# Editing an antibody Fv against a Dadabacteria transcriptional repressor

The starting design is an antibody Fv whose VL lies against the helices of a transcriptional repressor from a Dadabacteria bacterium, while its VH reaches a neighboring loop and strand. All structures and binding effects here are computed, not measured, and may be mistaken.

Target: MEICRPRRTFADFVEACREAGLSPTPQREVIYSVLAASEDHPTADEVHQRVREVDRRISLATVYRNLRLFADAGLIEEVATGGNFARYDANQATHYHLVCKRCGSVADVAADVLPDVGNVRRVVEGFEVQDLKVNLLGLCAACRAASEA

Starting design: VH: EVQLQESGPSLVKPSQTLSLTCSVTGDSNSKHKRSWIRKFPGNKLEYMGYIKYRRRLSYHPSLKSRISITRDTSKNQYYLQLNSVTTEDTATYYCASTTQPVWGAGTTVTVSS VL: DIVLTQSPATLSVTPGDSVSLSCRASQSVMLGVHWYQQKSHESPRLLIKYAKVPVSGIPSRFSGSGSGTDFTLSINSVETEDFGMYFCQQVLNGPKTFGGGTKLEIK

Numbering runs sequentially along each chain, not by an antibody scheme. Binder residues are marked VH or VL, and their partners belong to the target.

VL M30, L31, Y50, V53 and L92 pack on the helical face, and VL K49 forms a salt bridge with E53. VH K33 pairs with E39 in the loop, and VH Y53 rests on A107 in the strand. Each mutant is compared with the parent sequence, the best design up to that point.

## 1. VH 55, VL 50 and VL 53

Q: What follows from R to D at VH position 55, Y to I at VL position 50 and V to Y at VL position 53?

A: Predicted binding is weaker, and the mutant has no reliable pose. In the parent, VL Y50 covers V34, A37 and V54, with VL V53 beside it on E53 and V54. VH R55 only grazes A107 and A110. Reshaping two neighbors may spoil their fit on this largely nonpolar patch, but no edit is tested alone.

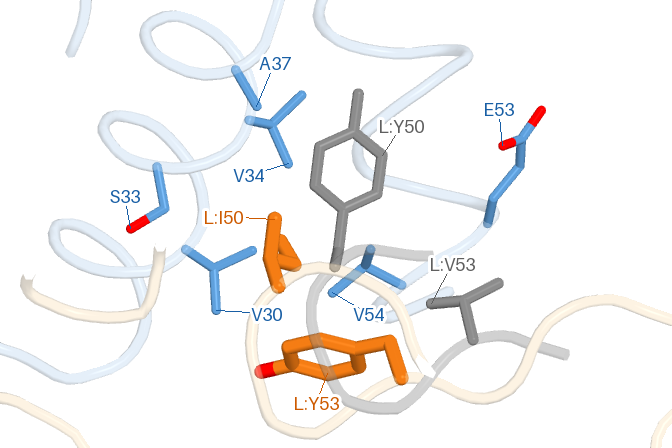
Y to I at VL position 50 and V to Y at VL position 53 near target V34, A37, E53 and V54, with old side chains gray, new ones orange and target residues blue. The close-ups each come from a single predicted structure, whose polar contacts are dashed; some don't hold up in repeat predictions, and the text doesn't count them.

## 2. VL 31

Q: What does L to T at VL position 31 do?

A: It weakens predicted binding and leaves the pose uncertain. This CDR-L1 leucine packs on V30 and makes a backbone hydrogen bond to S33. Threonine is shorter and more polar, so it probably covers V30 less well.

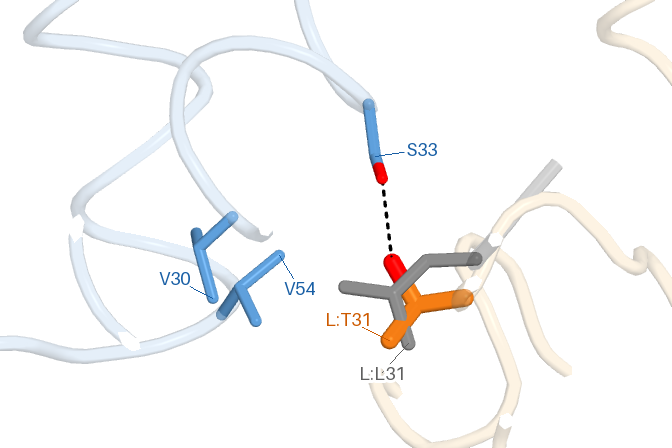
L to T at VL position 31, with target V30, S33 and V54.

## 3. VH 55 and VL 93

Q: How does R to G at VH position 55 fare with N to S at VL position 93?

A: Predicted binding is about the same, so the parent sequence stays. VH G55 loses the arginine's faint contacts, and VL S93 brushes R7 and R8 where asparagine brushed R8. The pose shifts, and VH R56 gains a salt bridge with D108. Neither original side chain seems essential.

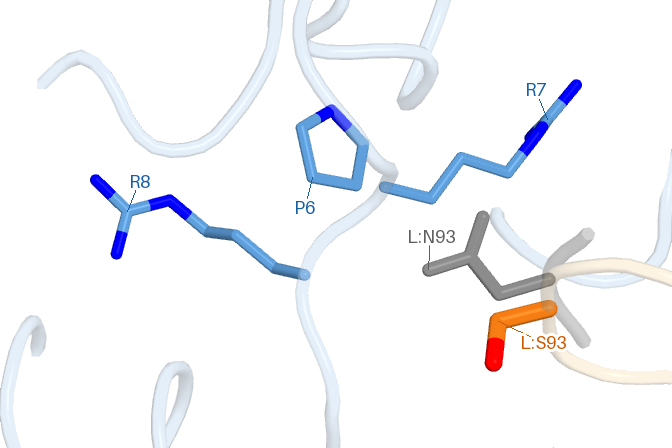
N to S at VL position 93, with target P6, R7 and R8.

## 4. VL 91

Q: What comes of V to G at VL position 91?

A: The mutant is predicted to bind more weakly, with no dependable placement. The valine only lightly touches A36 and A37, so lost contact is a thin explanation. Glycine may also loosen CDR-L3.

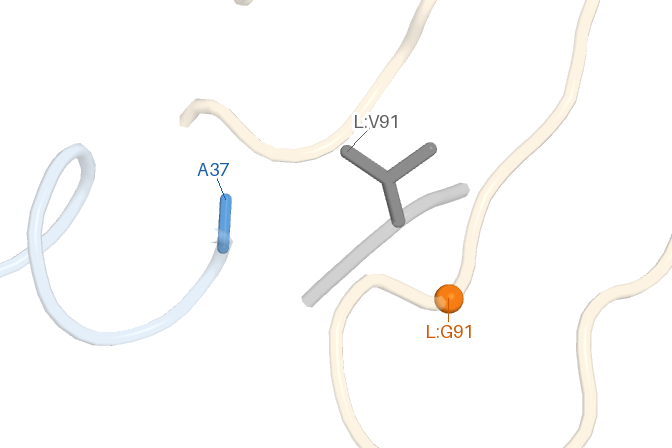
V to G at VL position 91, laid onto the parent's pose near target A37.

## 5. VL 93

Q: And N to D at VL position 93?

A: Predicted binding weakens, and no clear pose emerges. The asparagine just reaches R8, where a negative charge might seem welcome. The contacts do not explain this result.

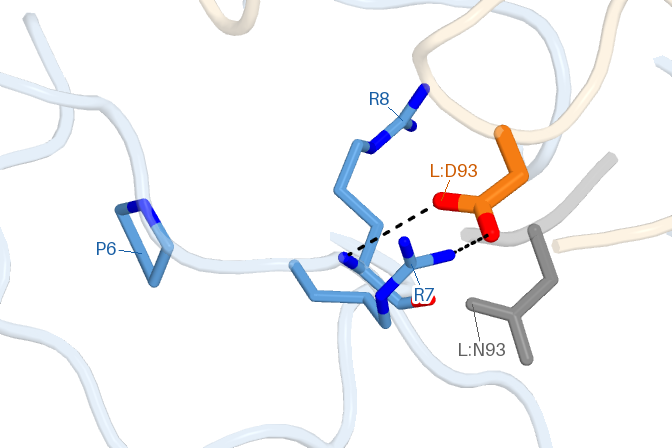
N to D at VL position 93, with target P6, R7 and R8.

## 6. VH 55, VH 59 and VL 92

Q: What happens with R to N at VH position 55, Y to R at VH position 59 and L to Q at VL position 92?

A: Weaker binding is predicted, without a settled pose. VH Y59 packs on C4 in the parent, and VL L92 on A36. Both small partners offer little to a charged or polar replacement. These edits are likelier causes than the one at VH 55, where glycine was tolerated.

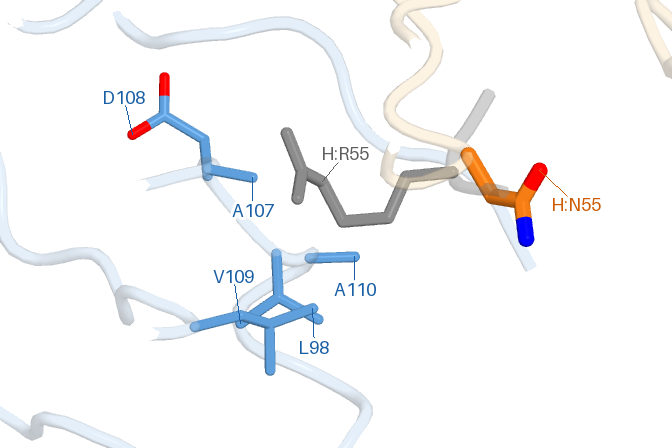
R to N at VH position 55, laid onto the parent's pose near target A107, D108 and A110.

## 7. VH 58 and VL 31

Q: What is the effect of S to L at VH position 58 and L to R at VL position 31?

A: The pair lowers predicted binding strength, and the pose is unresolved. VH S58 merely skims C4, whereas VL L31 sits on V30. Like threonine, arginine may be too polar for that spot, though the VH edit could contribute.

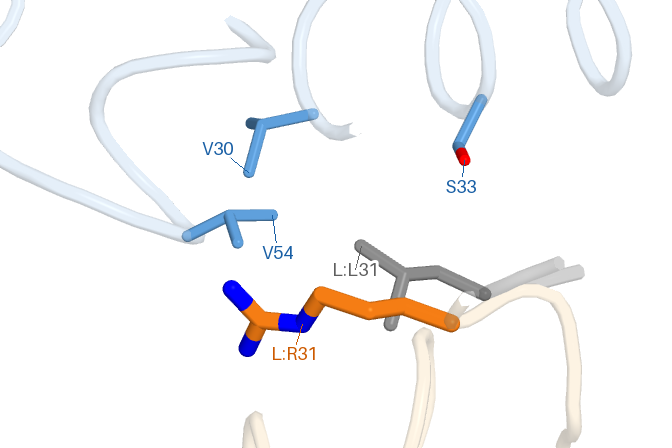
L to R at VL position 31, with target V30, S33 and V54.

## 8. VH 57, VL 30 and VL 93

Q: How do L to F at VH position 57, M to K at VL position 30 and N to S at VL position 93 play out?

A: Predicted binding is weaker, with no trustworthy pose. VH L57 and VL N93 only graze E2 and R8, respectively, but VL M30 lies against F13, E29 and Y32. Lysine could pair with E29, yet a charge between aromatic rings may cost more than that gains. The VH edit remains a possible cause too.

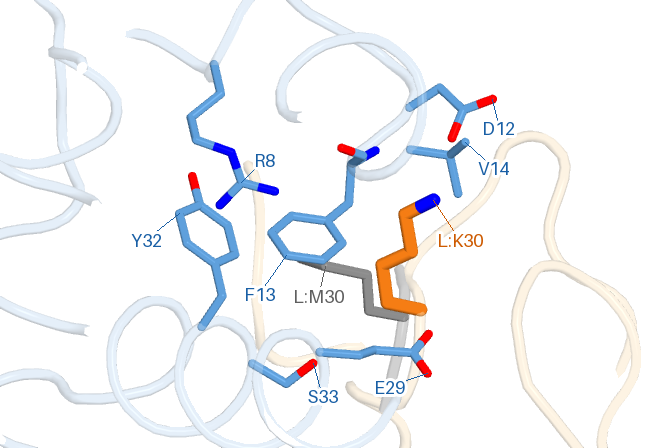
M to K at VL position 30, laid onto the parent's pose near target F13, E29 and Y32.

## 9. VH 33, VL 50 and VL 92

Q: What about K to R at VH position 33, Y to F at VL position 50 and L to E at VL position 92?

A: Together they give weaker predicted binding and an uncertain pose. The first two are conservative, although they alter the salt bridge with E39 and the ring over V34, A37 and V54. The third puts a charge where leucine packs on A36. That looks the harshest change, but it is not isolated.

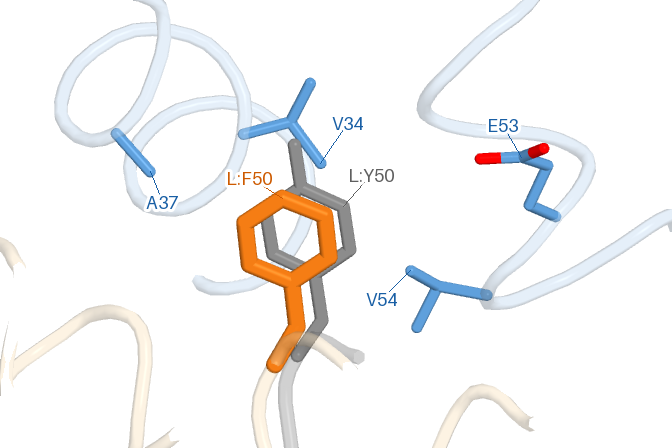
Y to F at VL position 50, laid onto the parent's pose near target V34, A37 and V54.

## 10. VH 54

Q: What does R to K at VH position 54 bring?

A: Predicted binding hardly changes, and the edit is not kept. The arginine has no lasting target contact. In a shifted pose, lysine hydrogen-bonds to S105 and packs on C140, so new contacts need not mean a better design.

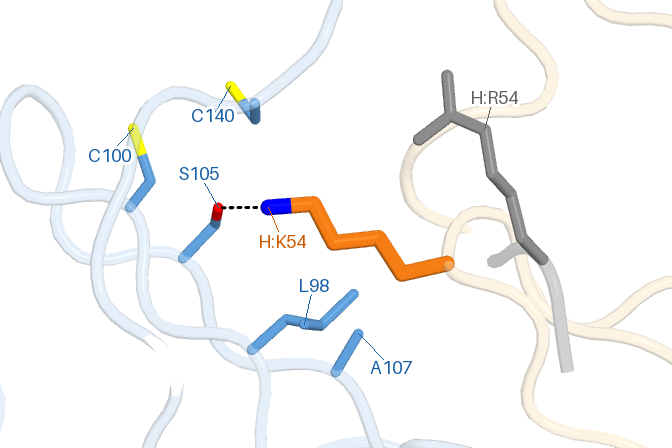
R to K at VH position 54, with the old binder laid onto the new pose near target S105 and C140.

## 11. VH 58 and VL 49

Q: Where do S to Y at VH position 58 and K to L at VL position 49 lead?

A: They lead to weaker predicted binding, and the Fv cannot be placed reliably. Leucine cannot replace the framework lysine's salt bridge with E53. Tyrosine also adds bulk where serine just reaches C4, and either change could be responsible.

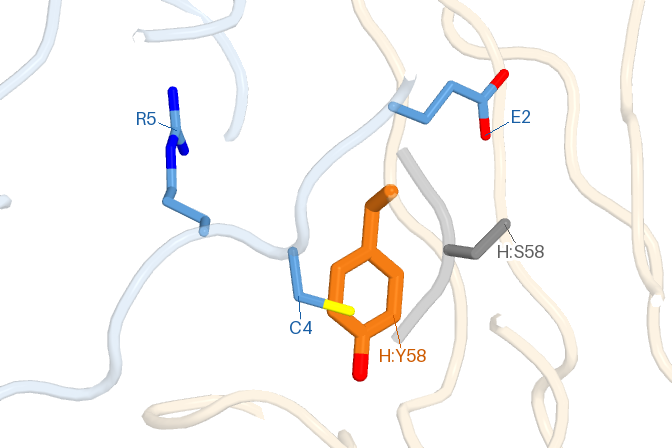
S to Y at VH position 58, laid onto the parent's pose near target E2, C4 and R5.

## 12. VL 32

Q: What follows from G to A at VL position 32?

A: Predicted binding is stronger, and this mutant becomes the parent sequence. Glycine makes no steady contact, while alanine lightly touches S33 and the pose shifts. So small a contact may not be the whole reason: alanine also restricts the backbone and could steady CDR-L1.

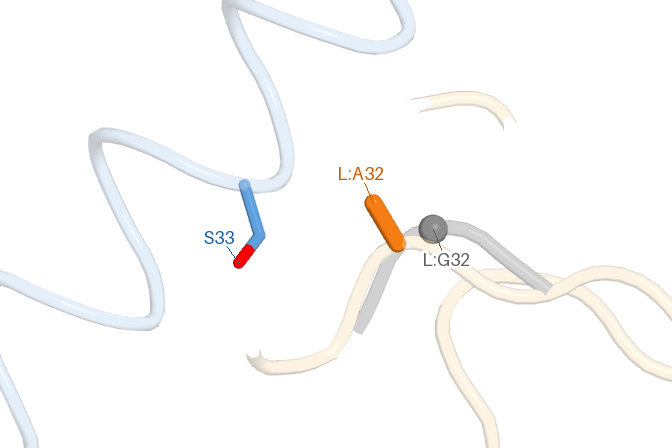
G to A at VL position 32, with target S33.

## 13. VH 33, VH 99 and VL 30

Q: How do K to N at VH position 33, T to M at VH position 99 and M to L at VL position 30 fare?

A: They strengthen predicted binding, and all three carry forward. VH N33 still packs on E39, trading the salt bridge for a hydrogen bond. VL L30 keeps methionine's partners F13, E29 and Y32, and its less flexible side chain may suit them. VH 99 has no steady contact in either this mutant or its parent. The pose moves, bringing VL L92 back onto A36. The gain cannot be assigned to one edit.

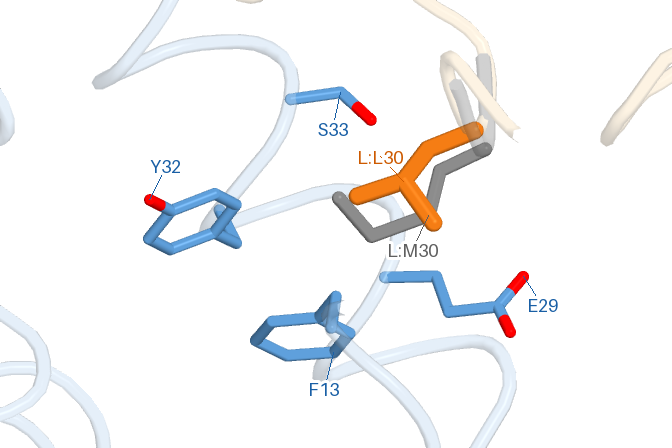
M to L at VL position 30, with target F13, E29 and Y32.

## 14. VL 30 and VL 92

Q: What comes of L to D at VL position 30 and L to Y at VL position 92?

A: Predicted binding is much weaker, with no credible pose. Aspartate removes nonpolar packing on F13 and Y32 and brings a negative charge near E29, a plausible double penalty. Tyrosine replaces a leucine lying on Y32 and A36, and its share of the loss is unknown.

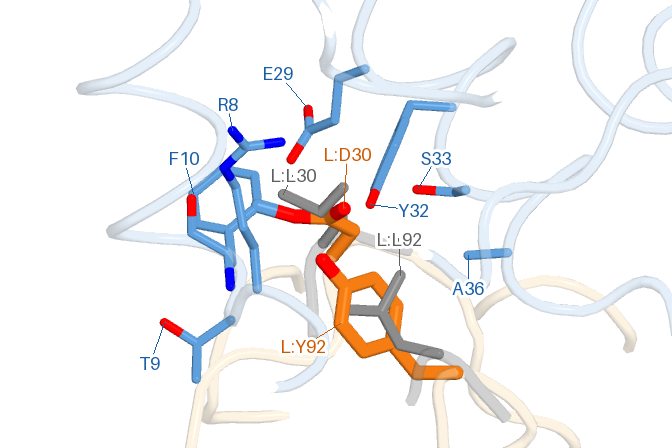
L to D at VL position 30 and L to Y at VL position 92, with target E29, Y32 and A36.

## 15. VL 50 and VL 92

Q: What happens with Y to L at VL position 50 and L to F at VL position 92?

A: Stronger binding is predicted, and both edits enter the parent sequence. VL L50 keeps the packing on V34 and V54 and adds S33. VL F92 gives up A36 but stays on Y32, where two aromatic rings may fit well. Elsewhere, VH Y50 loses its packing on E39. Either edit could supply the gain. The earlier isoleucine and phenylalanine at VL 50 came with other edits, so leucine's advantage over them is unproven.

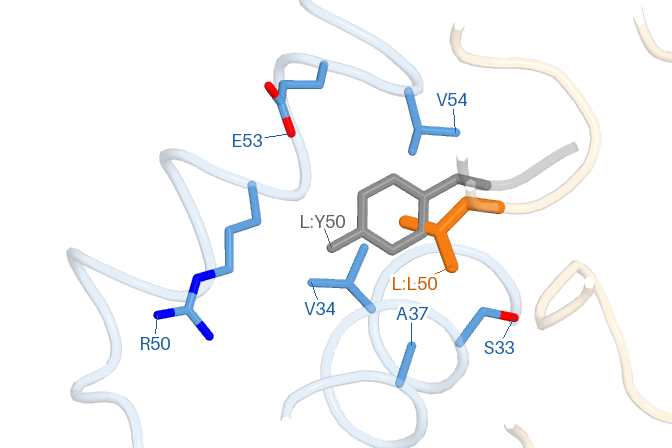
Y to L at VL position 50, with target S33, V34 and V54.

## 16. VH 55 and VL 93

Q: What is the effect of R to L at VH position 55 and N to S at VL position 93?

A: Predicted binding stays roughly level, and neither edit is kept. VH R55 now packs on L98 and V109, and leucine does the same, suggesting that this contact needs no charge. VL N93 brushes F10 and Q92, and serine brushes only Q92.

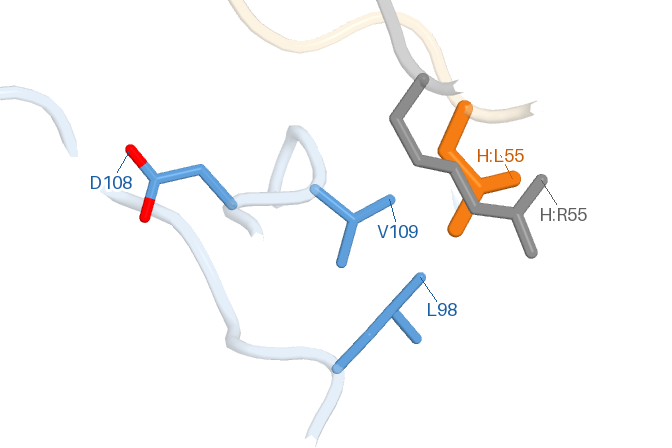
R to L at VH position 55, with target L98, D108 and V109.

## The resulting design

The best design is mutant 15, with a confidently modelled interface and much stronger predicted binding than the start. It carries VH N33 and M99, and VL L30, A32, L50 and F92.

Final design: VH: EVQLQESGPSLVKPSQTLSLTCSVTGDSNSKHNRSWIRKFPGNKLEYMGYIKYRRRLSYHPSLKSRISITRDTSKNQYYLQLNSVTTEDTATYYCASTMQPVWGAGTTVTVSS VL: DIVLTQSPATLSVTPGDSVSLSCRASQSVLLAVHWYQQKSHESPRLLIKLAKVPVSGIPSRFSGSGSGTDFTLSINSVETEDFGMYFCQQVFNGPKTFGGGTKLEIK

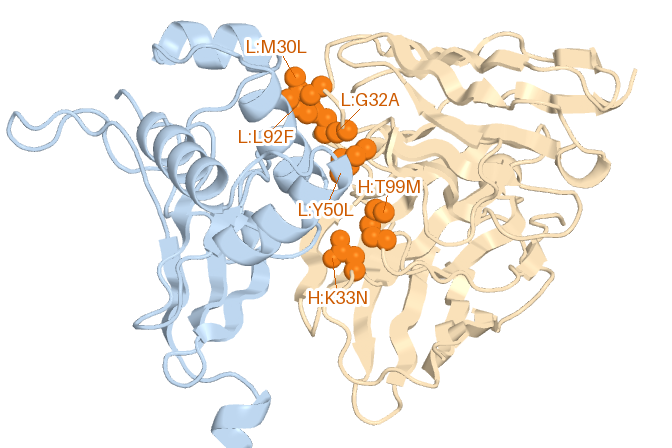
The whole final complex, with the target pale blue, the binder pale orange and side chains that differ from the start as orange spheres.

## What this target wants

The predictions favor nonpolar side chains on the helical face: VL L30 on F13, E29 and Y32, VL L31 on V30, VL L50 and V53 around V54, VL V91 on A37 and VL F92 on Y32. Alanine is preferred to glycine at VL 32.

Around that core, the favored design meets acidic residues with lysines and hydrogen-bond donors. VL K49 pairs with E53, while E39 is held by VH N33, VH K52 (through the target's backbone) and VL K96, with VH M99 packed alongside. VH Y53, R55 and L57 cover the strands with largely nonpolar contacts. VH 54 and 55 tolerate some variation.

The single edits argue against threonine at VL 31, glycine at VL 91 and aspartate at VL 93. Less certainly, since the evidence comes from combined edits, the predictions discourage charged or polar groups at VL 30 and 92, arginine at VL 31, bulk at VH 58 and loss of the lysine at VL 49.